Q: What chemical problem does this site on the toxin Doc, from Eubacteriales, pose for a nanobody?

A: It combines helices and loops, with hydrophobic side chains among charged and polar groups. A binder must cover the greasy parts while replacing the hydrogen bonds that buried polar groups lose to water.

Q: Here is the target: MKYITVDYILKLHARLIRTTGGTSGVRDLEILESSVENSKATFCGQDLYPTIESKCANICFNIIKNHAFVDGNKRTGIYVMLVLLEYNDIKIRFSQNELVNFAIDIASSKIDQENVVNWIKSHEKGTF

And the starting nanobody: QVQLVETGGGLVQPGGSLRLSCAASGFTFSLYVMGWARQVPGKGLEWVSYIGPGGNGGYQSSVKGRFTISRDNAKSTVYLQMNSLKPEDTAVYYCARGGRVRNIYARRGSVEYWGQGTQVTVSS

Computed backbone of the complex, before any changes:
Amino acid sequence: MKYITVDYILKLHARLIRTTGGTSGVRDLEILESSVENSKATFCGQDLYPTIESKCANICFNIIKNHAFVDGNKRTGIYVMLVLLEYNDIKIRFSQNELVNFAIDIASSKIDQENVVNWIKSHEKGTF
Amino acid sequence: QVQLVETGGGLVQPGGSLRLSCAASGFTFSLYVMGWARQVPGKGLEWVSYIGPGGNGGYQSSVKGRFTISRDNAKSTVYLQMNSLKPEDTAVYYCARGGRVRNIYARRGSVEYWGQGTQVTVSS
């Protein structure tokens, strides 16, 4: 899987804050770093997130749930996931309302990470 | 220095319950995936369950529905609640800190750390 850097995520967050509002800044840089790196987590020699979809879902979930930023965690988590999916040739389609509802459900703990993976797969263009 | 100390093992009858605890120190516990693996007699080491910093967990199919992993980041402790125990659950249970920036070949690296283990015996 092709990854984006933590520096790129910081720039993405700064742009999202400029264009849509909110307070800039990362709450804890180690939390942001771990949010990305835990998608590469192994346990007992096994890759915990073996698919591109599961890695992207994990990063999205981690950024939102661990509160990596002072503000804009939902927006940033979602946009990082979308950038990573596109960078790895996974094309998804969705309405704006679907995206908003999805982000709210993650943040409110209505859905878990497996549900995020399923949301990605159900929105892939190659599966009409 | 990274330390992982398991407690709560013992002898229990089939159908019984045990709760394992793993006290962690020497690292920022709240940033890491934590989990449990077991060494079943006559078999290799197998993973049991893991849990991420935000509470996402996974389970081996043989224990799903019977075992529950949880963590308390404030106490730097991970737990395994084991219900409906079976004789085949007899094993040494190890707490581990998951790897982070390593691939599946990195078990020998500094990324995964393991406790000493606690014996669980399920027998009449």
């Amino acid at each position: 899987m092709k990854y984006i850097t933590v520096d790129y995520i910081l720039k993405l967050h700064a742009r999202l804050i400029r264009t849509t509002g909110g307070t800039s800044g990362v709450r804890d840089l180690e939390i942001l770093e771990s949010s990305v790196e835990n998608s590469k987590a192994t346990f007992c020699g096994q890759d915990l997130y073996p698919t591109i979809e599961s890695k992207c879902a994990n990063i999205c979930f981690n950024i939102i749930k661990n509160h990596a930023f002072v503000d804009g965690n939902k927006r940033t988590g979602i946009y990082v996931m979308l950038v990573l999916l596109e960078y790895n040739d996974i094309k998804i389609r969705f309405s704006q309302n679907e995206l908003v509802n999805f982000a709210i459900d993650i943040a409110s703990s209505k859905i878990d990470q497996e549900n995020v993976v399923n949301w990605i797969k159900s929105h892939e263009k190659g599966t009409f | 220095q990274v330390q992982l100390v398991e407690t709560g093992g013992g002898l229990v009858q089939p159908g019984g319950s045990l709760r394992l605890s793993c006290a962690a120190s020497g690292f920022t516990f709240s940033l890491y995936v934590m989990g449990w693996a077991r060494q079943v007699p006559g078999k290799g080491l197998e993973w049991v369950s893991y849990i991420g910093p935000g509470g996402n967990g996974g389970y081996q199919s043989s224990v799903k529905g019977r075992f529950t992993i949880s963590r308390d980041n404030a106490k730097s402790t991970v737990y395994l609640q084991m219900n409906s125990l079976k004789p085949e659950d007899t094993a040494v249970y190890y707490c581990a800190r998951g790897g982070r920036v390593r691939n599946i070949y990195a078990r020998r690296g500094s990324v995964e750390y393991w406790g000493q283990g606690t014996q669980v015996t399920v027998s009449s």

How should I read the comparisons?

A: Structures and binding effects alike are computed, not measured, and may be mistaken. Each round is compared with the parent, the best design so far. Numbering is sequential along each chain rather than by an antibody scheme, and target residues are marked as Doc's.

Q: What is the expected binding outcome of Tyr50→Phe + Asn56→Ile?

A: Tyr50 rests on Doc's Leu48, while Asn56 touches Doc's Phe61 and hydrogen-bonds to its Gln113. Binding is likely much impaired. No reliable pose emerges, so contacts cannot explain the loss or single out either mutation.

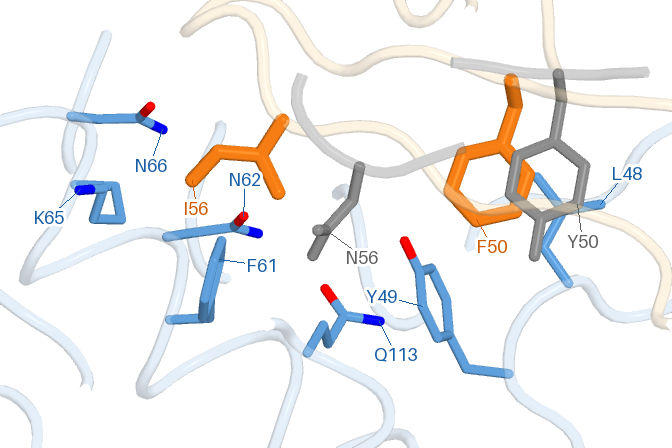
Tyr50→Phe + Asn56→Ile, with old side chains gray, new ones orange, and Doc's residues, including Leu48, Phe61 and Gln113, blue. The close-ups each come from a single predicted structure, whose polar contacts are dashed; the text goes by what most predictions agree on, which may be fewer bonds.

Q: Suppose someone swaps in Val101→Ser. Is that an upgrade?

A: Val101, in CDR3, only grazes Doc's Glu37. Yes, a predicted upgrade, and this becomes the parent. Ser101 makes a backbone-to-backbone hydrogen bond with Doc's Lys40, and Ile104 reaches Doc's Tyr3. A smaller, polar residue may let the loop settle closer.

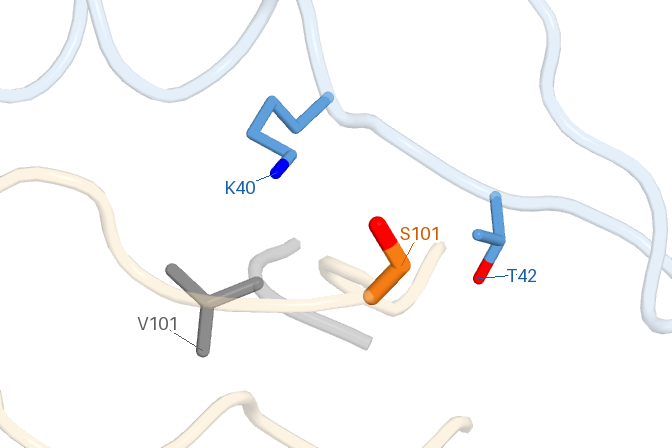
Val101→Ser near Doc's Lys40 and Thr42, with the old binder laid onto the new pose.

Q: How would you describe the impact of Gly98→Ala?

A: Gly98, in CDR3, brushes Doc's Thr42 and Phe43. The predicted impact is positive, so the mutation stays. Alanine only skims Doc's Ala41 and Thr42, but Val33 gains contact with Doc's Asn38 and Trp114 with Doc's Phe43, although some hydrogen bonds elsewhere disappear. Perhaps the methyl group steadies the loop.

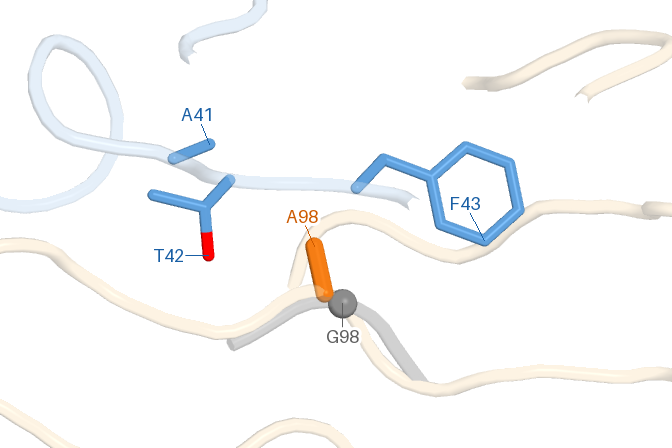
Gly98→Ala beside Doc's Ala41, Thr42 and Phe43.

Q: Briefly: Gly54→Asn + Arg107→Gly and binding?

A: The backbone of Gly54, in CDR2, hydrogen-bonds to Doc's Asn66; Arg107, in CDR3, has no steady partner. The pair improves predicted binding and is carried forward. Asn54 bonds to Doc's Asn66 and leans on its Lys65. Gly107 hardly reaches Doc's Lys40, but Asn103, Tyr105 and Ala106 gain contacts at Doc's N-terminus. Either the added side chain or a more flexible CDR3 could be responsible.

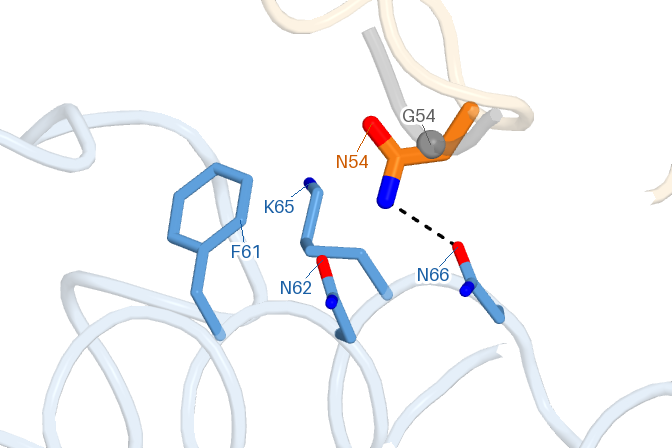
Gly54→Asn near Doc's Lys65 and Asn66.

Q: Would ordering Ala96→Val + Arg100→Tyr give me a better binder?

A: In CDR3, Ala96 sits against Doc's Phe43, while Arg100 touches Doc's Glu37 and hydrogen-bonds to its Asn38. No, a far worse one is predicted. Those contacts persist, but Asn103 lets go of Doc's N-terminus. Crowding by valine or loss of positive charge beside the glutamate might be the cause.

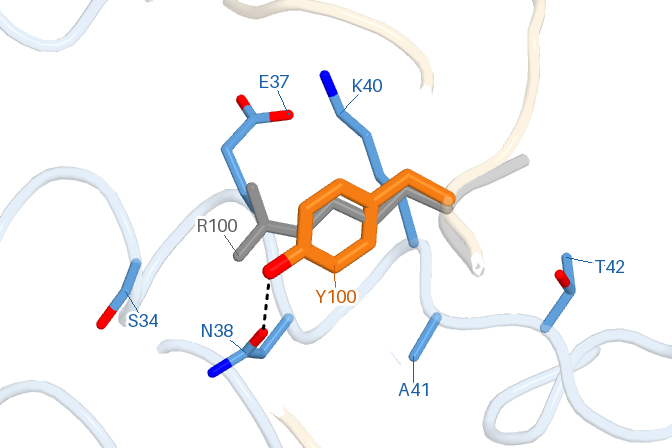
Arg100→Tyr near Doc's Glu37, Asn38 and Ala41.

Q: What is expected of Val33→Asn relative to the parent?

A: Val33, in CDR1, lies against Doc's Asn38 and Ala41. Binding is predicted to suffer greatly. Asn33 leaves both for Doc's Leu48, suggesting that a polar amide fills this spot less well than a compact hydrophobic group.

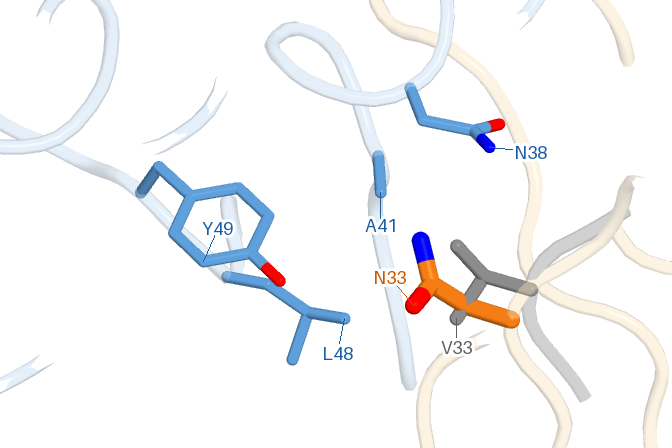
Val33→Asn among Doc's Asn38, Ala41 and Leu48.

Q: Would swapping in Tyr105→Trp be an upgrade?

A: Tyr105, in CDR3, covers Doc's Lys2 and Tyr3. No, the prediction is more of a wash, and the parent keeps tyrosine. Tryptophan covers the same residues, so its larger ring apparently adds little.

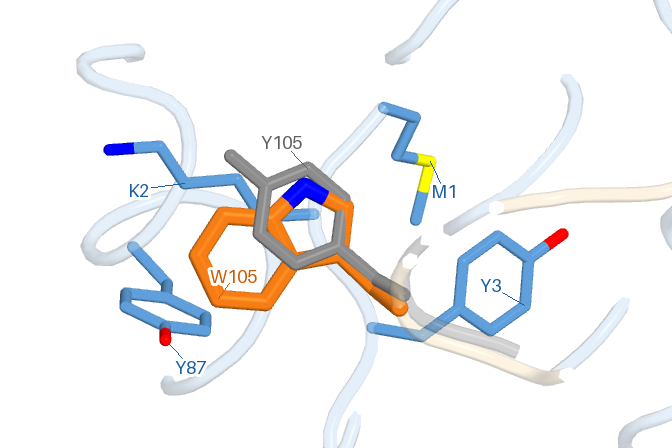
Tyr105→Trp beside Doc's Lys2 and Tyr3.

Q: What impact does Gly35→Ala + Asn103→Leu have?

A: Gly35, in CDR1, grazes Doc's Phe43. Asn103 hydrogen-bonds to the backbone of Doc's Met1 and touches its Tyr3. The expected impact is strongly negative. Ala35 now presses on Doc's Phe43, while Leu103 meets Doc's Tyr3 and Lys40 without the hydrogen bond. That lost bond, or crowding at the phenylalanine, may outweigh the added packing.

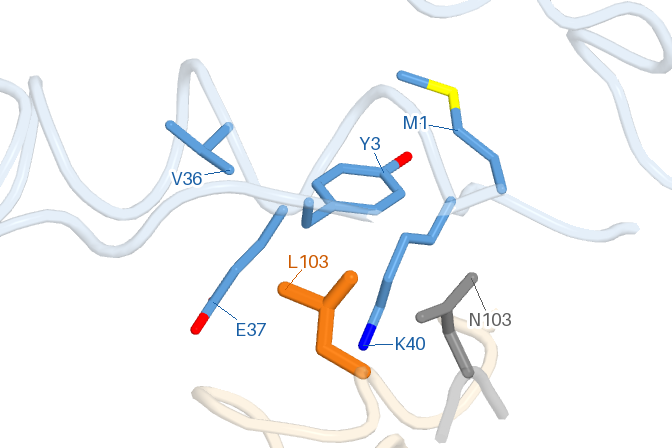
Asn103→Leu near Doc's Met1, Tyr3 and Lys40.

Q: In short: Val33→His + Gly99→Asp and binding?

A: Val33 contacts Doc's Asn38 and Ala41; Gly99, in CDR3, pairs backbones with Doc's Thr42. The change impairs predicted binding. Those contacts survive, and His33 even adds a hydrogen bond to Doc's Tyr49, but CDR2 loses its packing against Doc's Phe61 and Lys65. Extra bulk at either position may shift the binder.

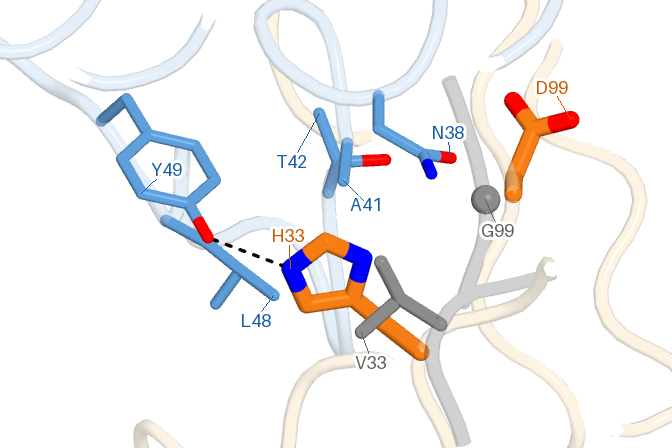
Val33→His + Gly99→Asp near Doc's Asn38, Thr42 and Tyr49.

Q: Would I get a better binder by ordering Glu112→Leu?

A: Glu112, in CDR3, hydrogen-bonds to Doc's Thr42 and the backbone of its Phe43, Cys44 and Gly45. No, a much worse binder is expected. Leucine finds no lasting contact. A carboxylate can accept hydrogen bonds from several backbone NH groups at once, and a hydrocarbon probably leaves them unsatisfied.

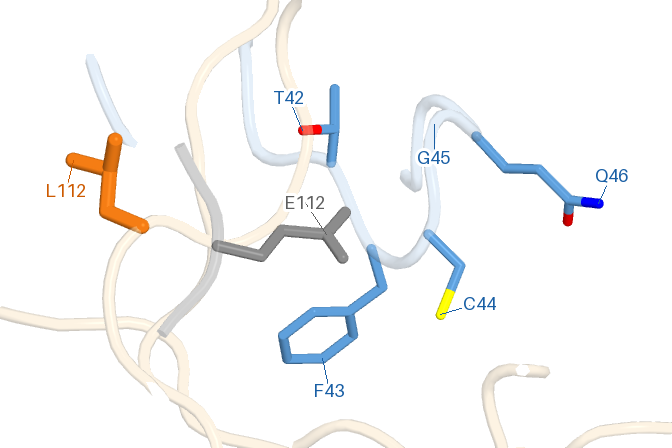
Glu112→Leu beside Doc's loop from Thr42 to Gln46.

Q: How does Tyr32→Leu + Tyr50→Asn compare with the parent?

A: Tyr32, in CDR1, lightly touches Doc's Asn38; Tyr50, in CDR2, rests on Doc's Leu48. Binding is expected to be impaired. Leu32 stays peripheral, Asn50 meets Doc's Phe43 and Leu48, and Trp114 loses that phenylalanine as other residues gain it. These contacts do not clearly explain the decline.

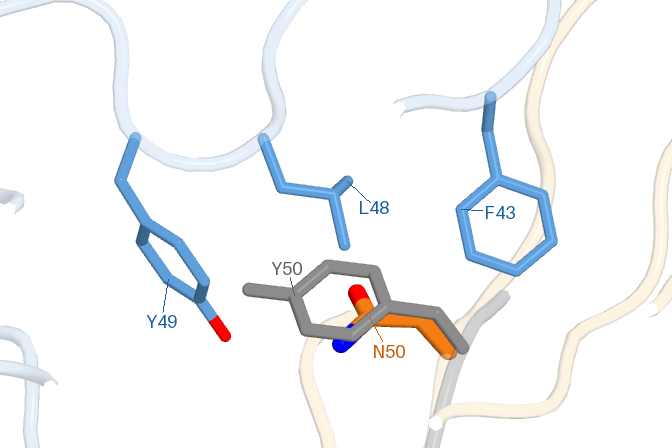
Tyr50→Asn near Doc's Phe43, Leu48 and Tyr49.

Q: Suppose Gly99→Ser goes in. An upgrade?

A: Gly99 has that backbone hydrogen bond with Doc's Thr42. No, a large predicted downgrade. Serine keeps the bond, but Asn103 and Tyr105 lose contacts at Doc's N-terminus. Glycine may permit a loop shape that side chains disturb, though that does not explain why the pair containing Asp99 suffers less.

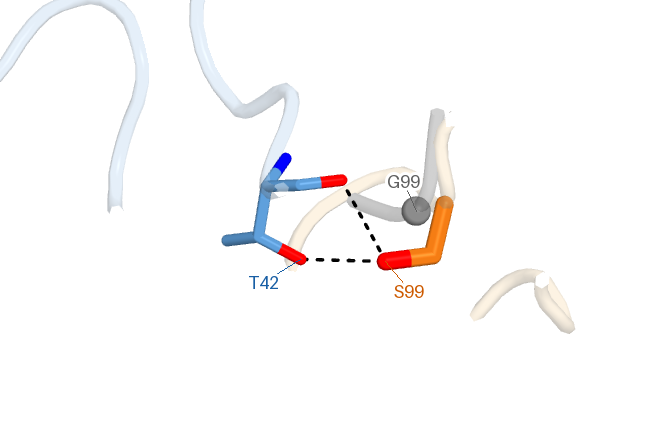
Gly99→Ser beside Doc's Thr42.

Q: How would you describe the effect of Tyr105→Arg + Glu112→Asn?

A: Tyr105 lies on Doc's Lys2 and Tyr3, and Glu112 grips Doc's Thr42 through Gly45. Strongly negative, by prediction. Arg105 has no stable partner, and Asn112 bonds only to the backbone of Doc's Thr42. Both patches appear weakened, so neither mutation takes sole blame.

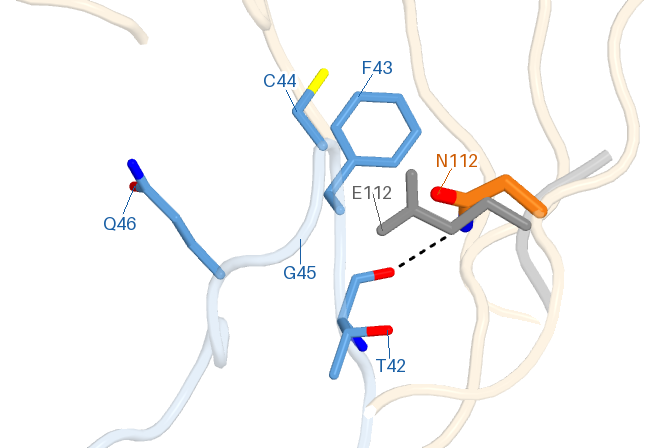
Glu112→Asn beside Doc's loop from Thr42 to Gln46.

Q: Briefly: Glu112→His and binding?

A: The parent's glutamate bonds to four consecutive residues of Doc's loop. Histidine sharply impairs predicted binding. It makes no steady contact, and Ser101 and Asn103 lose hydrogen bonds too, suggesting that the glutamate helps position the rest of CDR3.

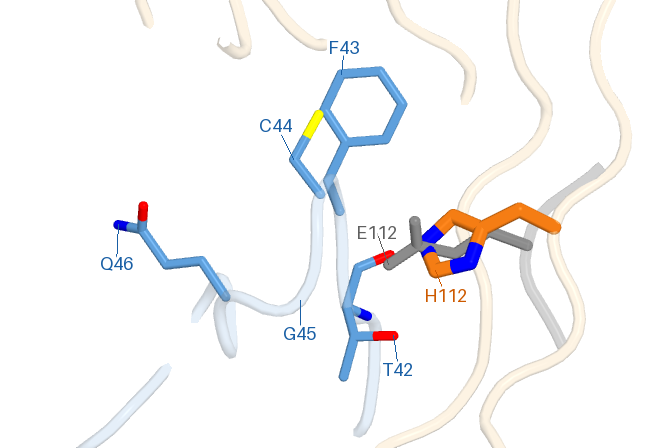
Glu112→His beside Doc's loop from Thr42 to Gln46.

Q: Would ordering Glu112→Pro give me a better binder than the parent?

A: Besides its hydrogen bonds, Glu112 nestles against Doc's Phe43 and Cys44. No, a worse binder is predicted. Proline has no lasting contact, and framework Trp114 loses both of those residues. The missing carboxylate is again the likely cause; why proline costs less than leucine or histidine is unclear.

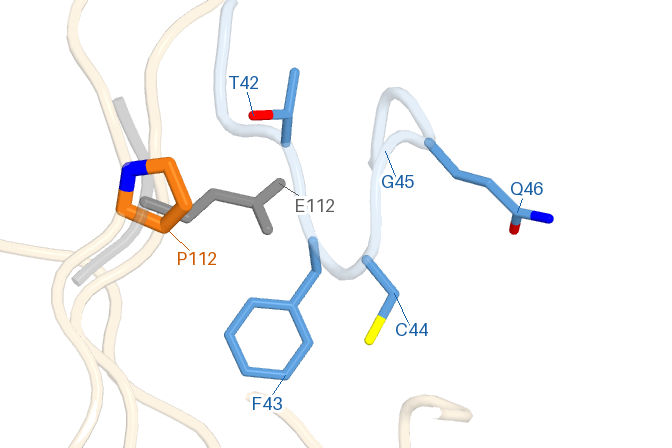
Glu112→Pro beside Doc's loop from Thr42 to Gln46.

Q: Which variant ranks highest overall?

A: The one carrying Gly54→Asn + Gly98→Ala + Val101→Ser + Arg107→Gly. It is predicted to bind far better than the start, with a confidently modelled interface.

Its sequence is: QVQLVETGGGLVQPGGSLRLSCAASGFTFSLYVMGWARQVPGKGLEWVSYIGPNGNGGYQSSVKGRFTISRDNAKSTVYLQMNSLKPEDTAVYYCARAGRSRNIYAGRGSVEYWGQGTQVTVSS

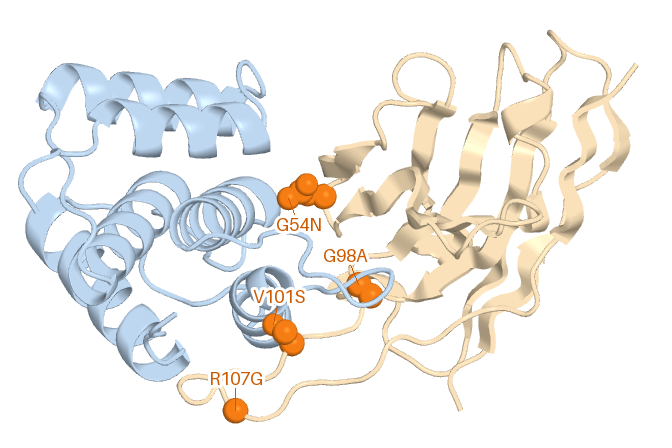
The whole final complex, with Doc pale blue, the binder pale orange, and side chains that differ from the start as orange spheres.

Q: What does this target want from a binder?

A: The predictions favor a CDR3 that hydrogen-bonds to Doc's backbone. The clearest preferences are glutamate at 112 for Doc's Thr42 through Gly45, glycine at 99, a small polar serine at 101 by Doc's Lys40, and alanine over glycine at 98. Doc's N-terminus takes Asn103 and an aromatic ring at 105, either tyrosine or tryptophan. Asn54 and Gly107 are supported only as a pair.

Hydrophobic packing surrounds those bonds: Val33 on Doc's Ala41, Leu31 on its Ile31, Tyr50 on its Leu48, and Leu45, Trp47, Ala96 and Trp114 around its Phe43 and Cys44. The predictions argue against removing the carboxylate at 112, adding a side chain at 99 or making 33 polar. Less certainly, since those mutations come in pairs, they disfavor extra bulk at 35 or 96 and replacing Tyr50, Arg100 or Asn103.